# A nanobody against a bacterial isomerase domain

A phenylalanine on a strand of the target sits in the middle of this site, with a tyrosine, some helical residues and several loops around it. The target is a bacterial glucosamine/galactosamine-6-phosphate isomerase domain-containing protein, and the binder is a 121-residue nanobody. Every structure and outcome here is computed, so effects on binding are a model's informed guesses that nobody has measured.

Target sequence: MRHLKYNQLSVEIAASDRELGEAAAADLANVISEELAKKDEIAIIMALGAAQDAFYTAIKARSDIEWSRITVLHVDTYMGVAESREESGASRMRKHLLDEVKPKAFFPMRGDHEPVEEELARYTKLYNELDPVLCVVGIGNSGHLAFNDPPADFDTRDIIRVVFLDETTRKQIDSRGYFKSYEEVPRYGLSLTMHALLKPKRVLALVHDENKAGVIKQILEGPVTFMCPASLLQQSPNAVLYLNEPAASQLSPR

Starting nanobody: QVQLVESGGGSVQAGGSLRLSCAASGYTYKYVVIAWFRQAPGKGDERVAVILTGLGPTNYADSVKGRFTISQDNAKNTVYLQMNSLKPEDTALYYCASDYFSRYNIKYDNWGQGTQVTVSS

Computed backbone of the complex, before any changes:
């Protein structure tokens, strides 16, 4: 595992996806243990993504995570898709992790709730009352976290917002085959804001795969800019970016 | 009767700026999608920017990201398009369109007549 630092951001480069997943799982377990020593219950924010497969495998293998004391919040959802649908992030999160580890509670966003402002208010209240201590996220092809597509709003203090899904994000969703066609891919989502994602005491960002190497170079070596939303991590001493070697392959030598 | 009236078009040198206005009236619901489209000579329509008024999110075509900014006036039913670093390729008829926010899809039911923007070399 190579350790680097870009501005305030710690970066860990693993030799394999397995090493990446195990290191991130150990980091999560340490944060949870430390916080549960102080509090009866905690909340964490979780995301689903291909970069998290090794991470989820490593988490499930651990016996030291007291899931019955943990409430899970989600990072985003599609609008117009009920959470019970198998396309939903909520259903996939349950299938891939939560049905096995059985947290105290899981609060998905209700993407099909009307009127939408009631769901925005409900999730804002949940987030603020739960005050999550940890956030686990991936980074998308446009450098986005959750659905905070460029140009991202770095200035809002809102917790959750309605967002438009940009063409890059919609094409990525389409490639997964969950919808019949690109035209049927949702145009809106609900997303935690950059503020809400980066506010917890610890942020774990996980990225693998060589196809991310270009955006990783921009995130780490380029300017902090709303045109590359994850570049804001450069200003986040509470964050760690976990990469495998292919995802780090375009970084300049140190 | 929703009505959309554009203004602010004109001629400008490359590298210059213009600010377009879309005055919107007749809405009976507080969340409205308003988009700016453009049509260049001999080309199809392009949505360059969109805003969901009242809730605030925006989106942009790749061709204008970082150069154009869509915004709304809190005190007026007006949506603006600030166009910076203009290029000759931005020459087009610019018009706004709207829909009520009530679904995940967007169907533009109402259209303005447009305002011409000309960018010279």
């Amino acid at each position: 595992m190579r350790h680097l630092k870009y501005n305030q951001l710690s970066v860990e480069i693993a030799a394999s996806d397995r090493e990446l997943g195990e290191a991130a799982a150990a980091d999560l377990a340490n944060v949870i243990s430390e916080e549960l020593a102080k509090k009866d219950e905690i909340a964490i924010i979780m995301a689903l993504g291909a970069a998290q497969d090794a991470f989820y495998t490593a988490i499930k293998a651990r016996s030291d995570i007291e899931w019955s004391r943990i409430t899970v919040l989600h990072v985003d959802t599609y609008m117009g898709v009920a959470e019970s649908r198998e396309e939903s992030g909520a259903s996939r999160m349950r299938k891939h992790l939560l049905d096995e580890v059985k947290p105290k509670a899981f609060f998905p966003m209700r993407g099909d709730h009307e009127p939408v402002e009631e769901e925005l208010a409900r999730y804002t209240k949940l987030y603020n009352e739960l005050d999550p201590v940890l956030c686990v996220v991936g980074i998308g092809n446009s450098g986005h976290l959750a659905f905070n597509d460029p140009p991202a709003d770095f200035d809002t203090r809102d917790i959750i917002r309605v967002v438009f899904l940009d063409e890059t994000t919609r094409k990525q969703i389409d490639s997964r085959g969950y919808f019949k066609s690109y035209e049927e891919v949702p145009r809106y989502g609900l997303s935690l804001t950059m503020h809400a994602l980066l506010k917890p005491k610890r942020v774990l960002a996980l990225v693998h795969d060589e196809n991310k190497a270009g955006v990783i170079k921009q995130i780490l070596e380029g300017p902090v800019t709303f045109m590359c939303p994850a570049s804001l991590l450069q200003q986040s001493p509470n964050a760690v970016l976990y990469l495998n070697e292919p995802a780090a392959s375009q970084l300049s030598p140190r | 009767q929703v009505q959309l009236v554009e203004s602010g078009g004109g001629s400008v040198q490359a590298g210059g700026s213009l600010r377009l206005s879309c005055a919107a009236s007749g809405y009976t619901y507080k969340y409205v999608v308003i988009a700016w489209f453009r049509q260049a000579p001999g080309k199809g329509d392009e949505r360059v920017a969109v805003i969901l008024t009242g809730l605030g999110p925006t989106n942009y075509a790749d061709s204008v990201k970082g150069r154009f900014t869509i915004s709304q006036d809190n005190a007026k039913n007006t949506v603006y398009l600030q166009m910076n670093s203009l290029k000759p390729e931005d020459t087009a008829l610019y018009y706004c369109a709207s829909d009520y926010f009530s679904r995940y899809n967007i169907k533009y039911d109402n259209w303005g007549q447009g305002t011409q923007v000309t960018v010279s070399s």

Numbering is sequential along each chain, with no antibody scheme. The phenylalanine is target F164, and in the starting model the nanobody surrounds it with V50, L52, P57 and N59 of CDR2 and I106 of CDR3. Binder F101 and I106 meet the tyrosine, target Y188. Binder K30 and K65 form salt bridges with target E117 and D166, respectively. Each variant is made from the running best and compared with it.

## 1. Y29F and F101A

Together, Y29F in CDR1 and F101A in CDR3 come out far behind in the prediction. Binder Y29 has no stable contact with the target, whereas F101 lies against target M79 and Y188. The variant cannot be placed with confidence. Losing the ring at 101 is the likelier cause, but the edits are not separated, and the starting design remains the running best.

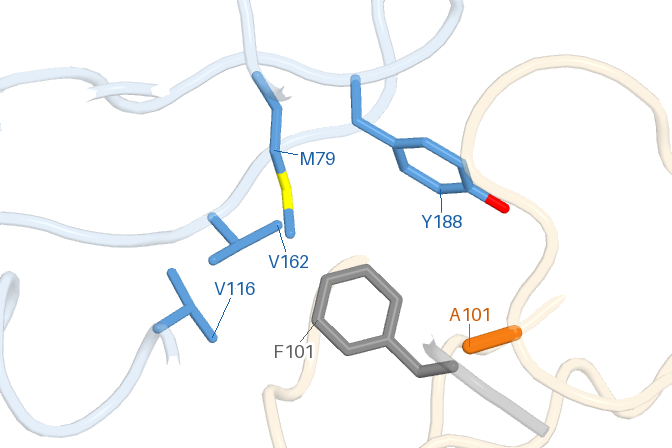
F101A near target M79, V116, V162 and Y188, with the old side chain gray, the new one orange and target residues blue. Throughout, dashed lines are the polar contacts of just the one model drawn; the text follows the consensus of the predictions, so the two can differ.

## 2. R103K and Y104V

The CDR3 pair R103K and Y104V comes out behind in the prediction. Binder R103 only grazes target Y188, while the lysine reaches target M79, forms a salt bridge with E114 and hydrogen-bonds to the H113 backbone. Meanwhile, valine at 104 gives up the tyrosine's contact with target G80 and just brushes R187. That loss may outweigh the new polar contacts, though neither edit can be judged alone. Both are dropped.

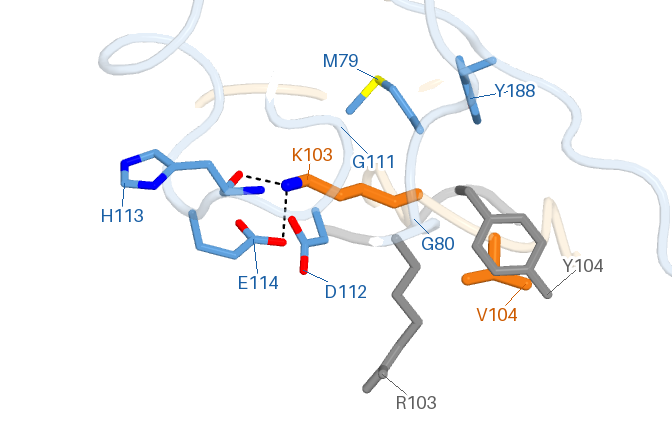
R103K and Y104V beside target M79, G80, H113, E114 and Y188.

## 3. P57L

With P57L in CDR2, the design falls far behind in the prediction. The binder's proline rests against target V162 and F164, and with leucine the model finds no reliable arrangement for the complex. Both residues are nonpolar, so I suspect that the longer side chain lacks room so close to the target strand. Proline stays.

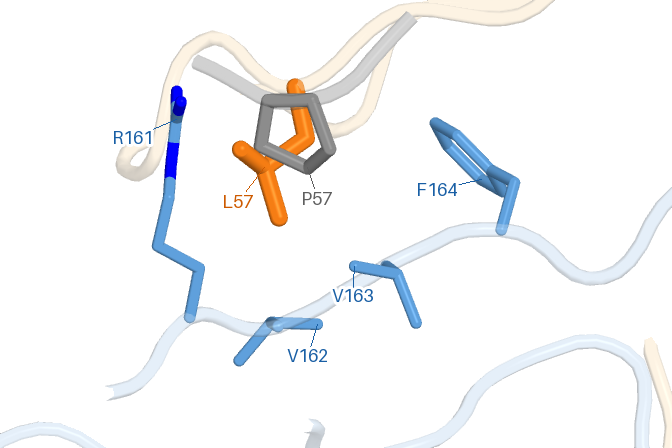
P57L next to target R161, V162, V163 and F164.

## 4. Y104L

The prediction puts Y104L, in CDR3, behind the running best. Leucine still touches target G80, as the tyrosine does, and binder L55 gains contact with target V162, so the contacts do not explain the decline. A flat ring may cover the exposed backbone of a glycine better than a branched chain can. The edit is not kept.

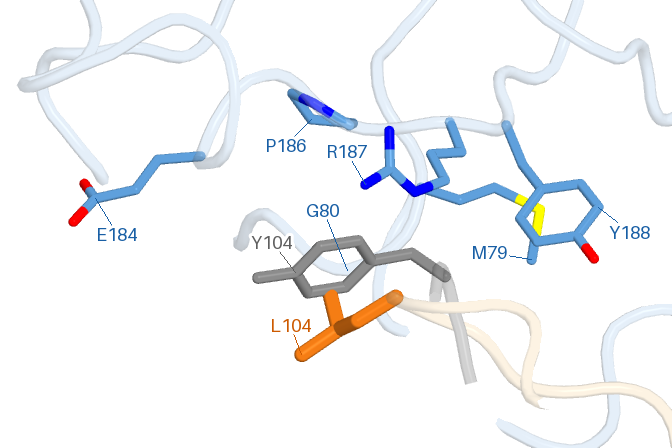
Y104L with target M79, G80, R187 and Y188 nearby.

## 5. P57T

P57T comes out about level in the prediction. Threonine keeps the proline's contacts with target V162 and F164, adds V163 and hydrogen-bonds to the V162 backbone. A compact polar residue seems to fit here, but its hydrogen bond brings no net gain, perhaps because it replaces bonds to water. The running best keeps P57.

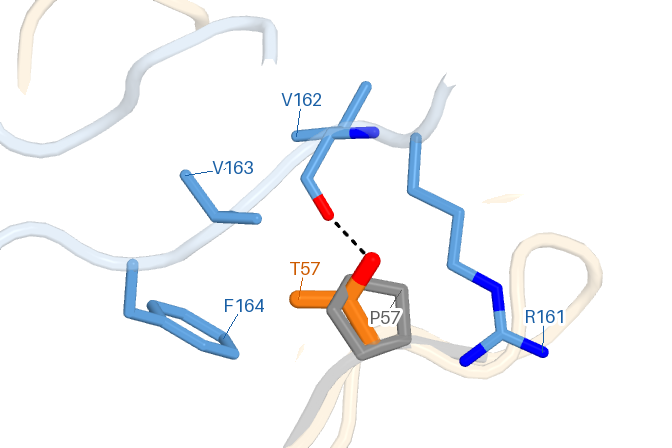
P57T along the target strand at V162, V163 and F164.

## 6. F101W and I106D

Combining F101W and I106D in CDR3 leaves the variant far behind in the prediction. Tryptophan keeps the phenylalanine's partners, target M79 and Y188. Aspartate trades the isoleucine's contacts with target F164 and Y188 for a salt bridge to R187, and binder L52 also loses F164. The salt bridge is probably poor compensation for uncovering the aromatic patch, although the bulkier tryptophan may share the blame. Neither edit is retained.

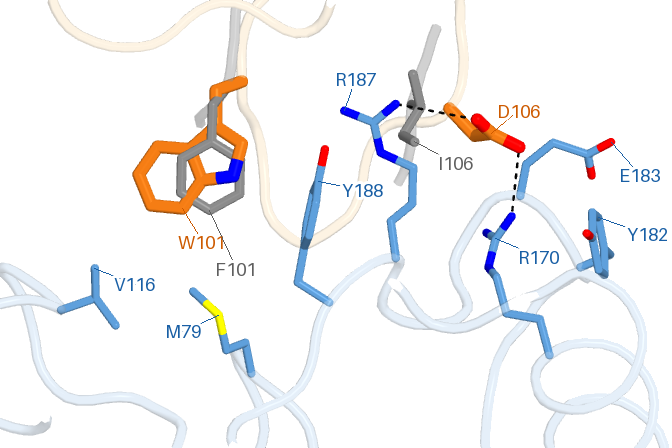
I106D and F101W near target M79, V116, R187 and Y188, with the old binder overlaid on the new pose.

## 7. L52I

L52I, in CDR2, makes no appreciable difference to the prediction. Like leucine, isoleucine contacts target F164, and it also reaches Y188, but binder I106 loses F164. This looks like a redistribution of nonpolar contact between side chains of equal size. Leucine stays in the running best.

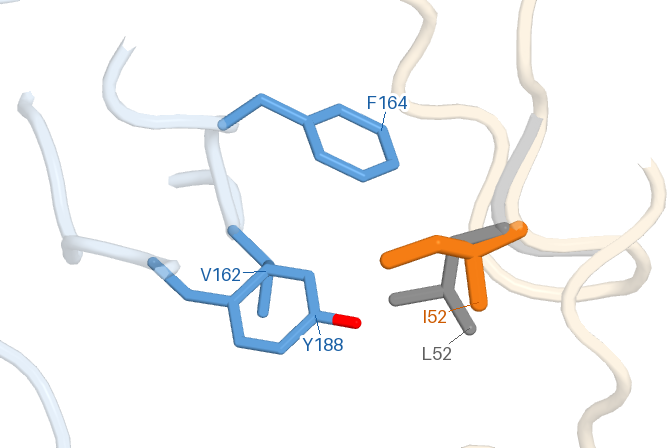
L52I facing target V162, F164 and Y188.

## 8. L52S

At the same position, L52S ends up far behind in the prediction and is discarded. Where leucine covers target F164, serine leaves the complex without a trustworthy pose. Since isoleucine is tolerated, binder position 52 appears to need hydrophobic bulk, which a short side chain with a hydroxyl cannot supply.

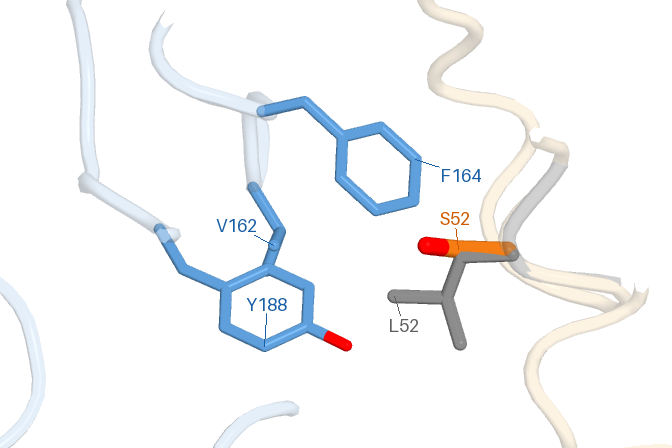
L52S near target V162, F164 and Y188, with the variant overlaid on the earlier design's pose.

## 9. F101N

F101N comes out far behind in the prediction. The binder's ring lies against target M79 and Y188, and with a small polar amide in its place the nanobody no longer docks convincingly. This time the edit stands alone, which supports the suspicion that the ring at 101 helps anchor CDR3. F101 stays.

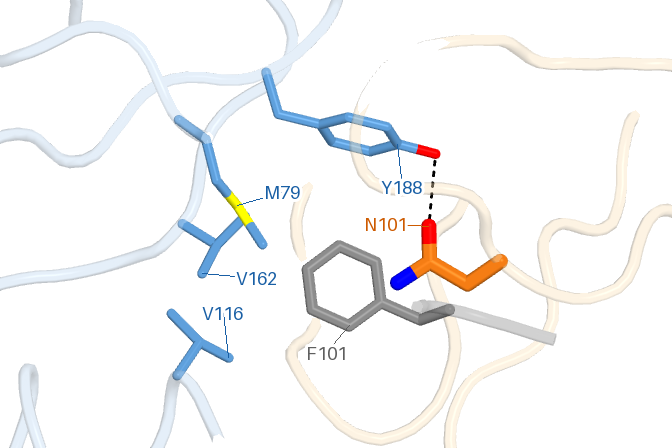
F101N among target M79, V116, V162 and Y188.

## 10. R103I

R103I moves the design ahead in the prediction. In place of the arginine's glancing contact with target Y188, isoleucine settles against the loop residues M79, G80, D112 and E114. It can make no salt bridge with those acids, so the benefit may come from a closer nonpolar fit, or simply from removing a long, charged side chain with little to do. This variant becomes the running best.

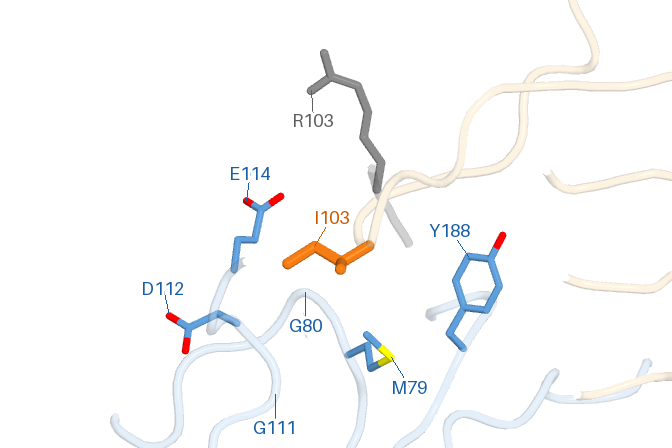
R103I beside target M79, G80, D112, E114 and Y188.

## 11. V33M

V33M, in CDR1, lands far behind the new running best in the prediction. Binder V33 touches target F164 in that design, and methionine extends to Y188 as well. CDR3 contacts shift too: binder F101 exchanges target V116 for M79, and I103 loses target D112. The longer side chain may be crowding an already filled space and displacing the loop. Valine is retained.

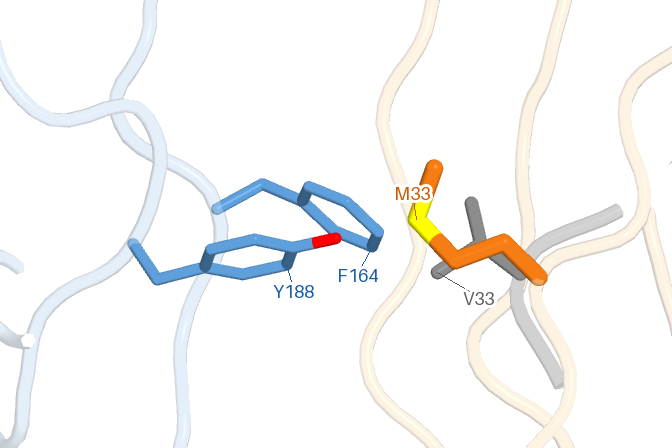
V33M next to target F164 and Y188.

## 12. L55N and N59Q

In the prediction, the CDR2 edits L55N and N59Q together come out far behind. Binder L55 lightly touches target V116, L120 and V162, while N59 sits against target F164 and D166. The variant has no dependable pose to inspect. An amide may suit the nonpolar patch poorly, or glutamine may be too long at 59, and this pair cannot tell us which. Both edits are set aside.

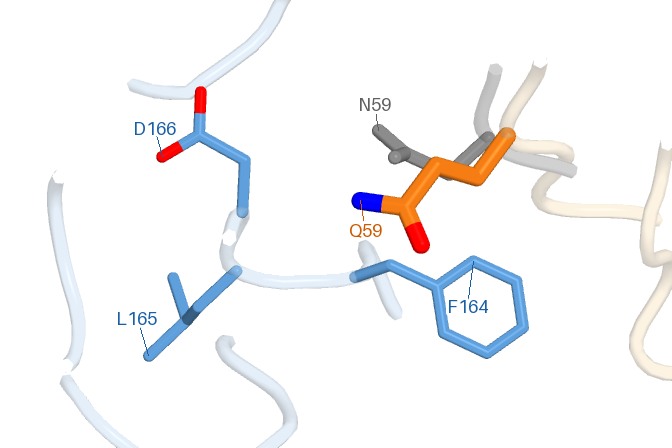
N59Q beside target F164, L165 and D166.

## 13. P57A

P57A comes out ahead in the prediction. Alanine keeps the contact with target F164 and gives up the one with V162, so added contact is not the explanation. With leucine far behind and threonine level, my reading is that a very small side chain lets CDR2 settle more easily against the strand. The running best now carries P57A and R103I.

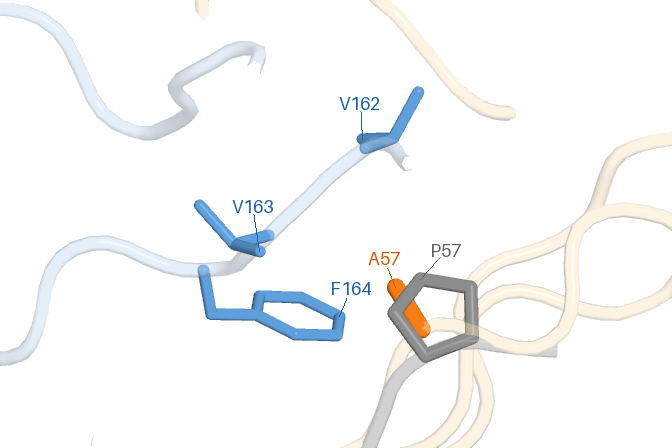
P57A against target V162, V163 and F164.

## 14. F101Q

The prediction places F101Q far behind. In the running best, binder F101 contacts target V116 and Y188, but glutamine finds no lasting partner. The surrounding interface rearranges: binder L52 shifts from target V162 to Y188, L55 gains V116 and V162, V33 loses F164, and I103 loses M79. As with asparagine, a polar amide seems unable to stand in for the ring, and the edit is dropped.

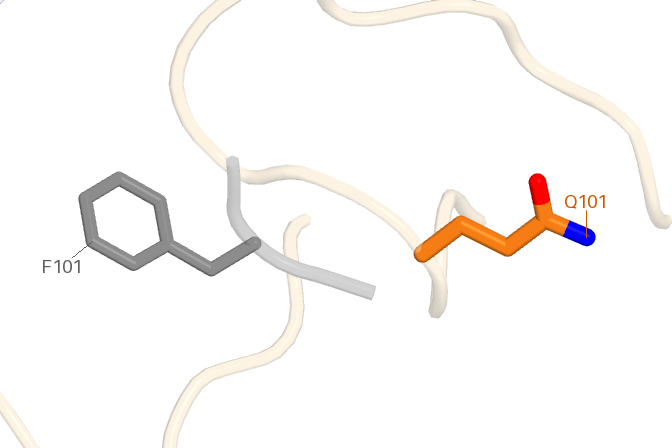
F101Q with the old binder overlaid on the new pose and no target residue close enough to be drawn.

## 15. F101Y

F101Y comes out behind in the prediction, though by less than the amides. Tyrosine keeps target Y188 but loses V116. Binder A57 gains target V163, while V33 loses F164 and L52 loses V162. The ring probably preserves part of the fit, with the added hydroxyl awkward in nonpolar surroundings. Phenylalanine remains.

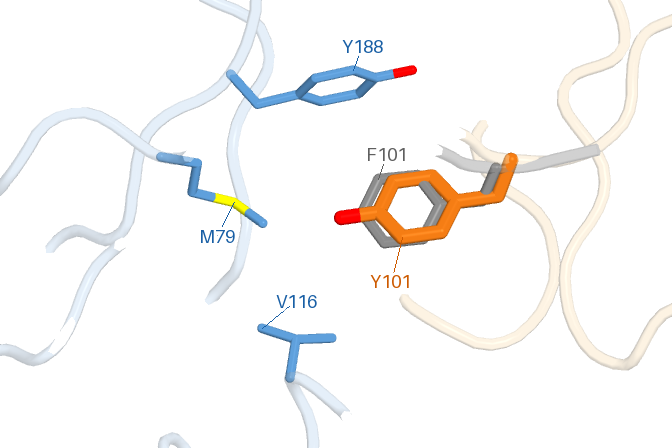
F101Y among target M79, V116 and Y188.

## 16. S102N and I103A

S102N with I103A, both in CDR3, finishes roughly even with the running best in the prediction. Binder residue 102 only skims target Y188, whether serine or asparagine. Alanine at 103 reduces the isoleucine's loop contacts to light touches on target M79, G80 and Y188, while binder F101 picks up M79. Unless the asparagine compensates, the earlier gain at 103 may owe more to removing arginine than to isoleucine's contacts. The running best is unchanged.

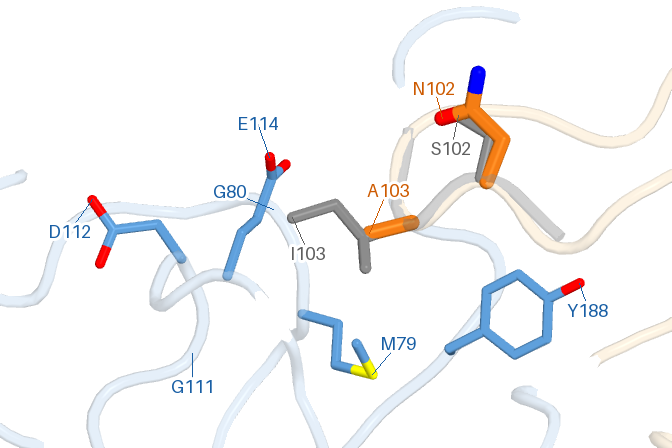
I103A and S102N near target M79, G80, D112, E114 and Y188.

## 17. Y29S and L55F

Y29S in CDR1 and L55F in CDR2 together come out ahead in the prediction. Neither residue at binder position 29 holds a stable target contact. At 55, phenylalanine sits firmly against target V116, L120 and V162, which leucine only brushes. Binder L52 gains target Y188, and the salt bridge from binder K30 to target E117 is lost. Better filling of the nonpolar patch is the plausible reason for the gain, though L55F is never tested alone. Both edits are kept.

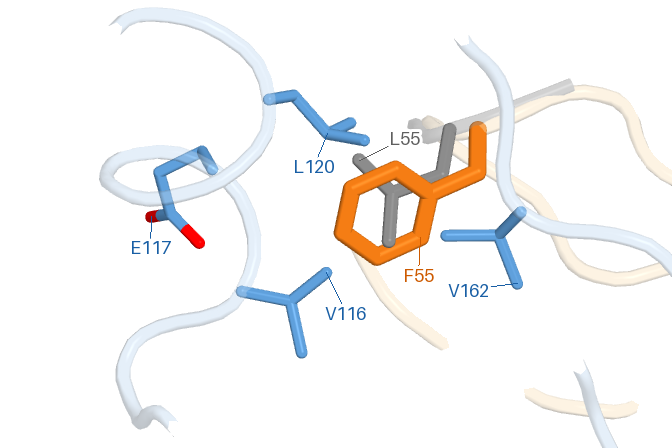
L55F facing target V116, E117, L120 and V162.

## The final design

The best design overall carries Y29S, L55F, P57A and R103I. It comes out far ahead of the start in the prediction, with a confidently modelled interface.

Final nanobody: QVQLVESGGGSVQAGGSLRLSCAASGYTSKYVVIAWFRQAPGKGDERVAVILTGFGATNYADSVKGRFTISQDNAKNTVYLQMNSLKPEDTALYYCASDYFSIYNIKYDNWGQGTQVTVSS

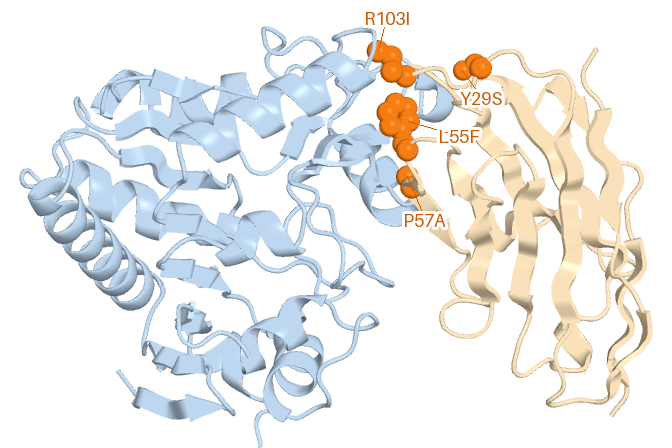
The final complex, with the target pale blue, the binder pale orange and the side chains that differ from the start as orange spheres.

## What this target wants from a binder

The predictions favor close nonpolar coverage of target F164 and Y188, extending to V116, L120 and V162. Binder position 101 does best with phenylalanine, and 52 needs a hydrophobic residue such as leucine or isoleucine. Binder V50, N59 and I106 complete the cover over F164, and phenylalanine at 55 appears to suit the neighboring patch.

Elsewhere, the predictions favor restraint in size, with alanine at binder position 57 and valine at 33. Toward the target loops, they prefer isoleucine to arginine at 103, where alanine may also serve, and tyrosine to leucine at 104.

The edits to avoid, as modelled, are polar replacements at 52 or 101 and long side chains at 33 or 57. New salt bridges do not rescue the variants that make them, and the final design does without the one to target E117, so charge pairing looks secondary to a good nonpolar fit.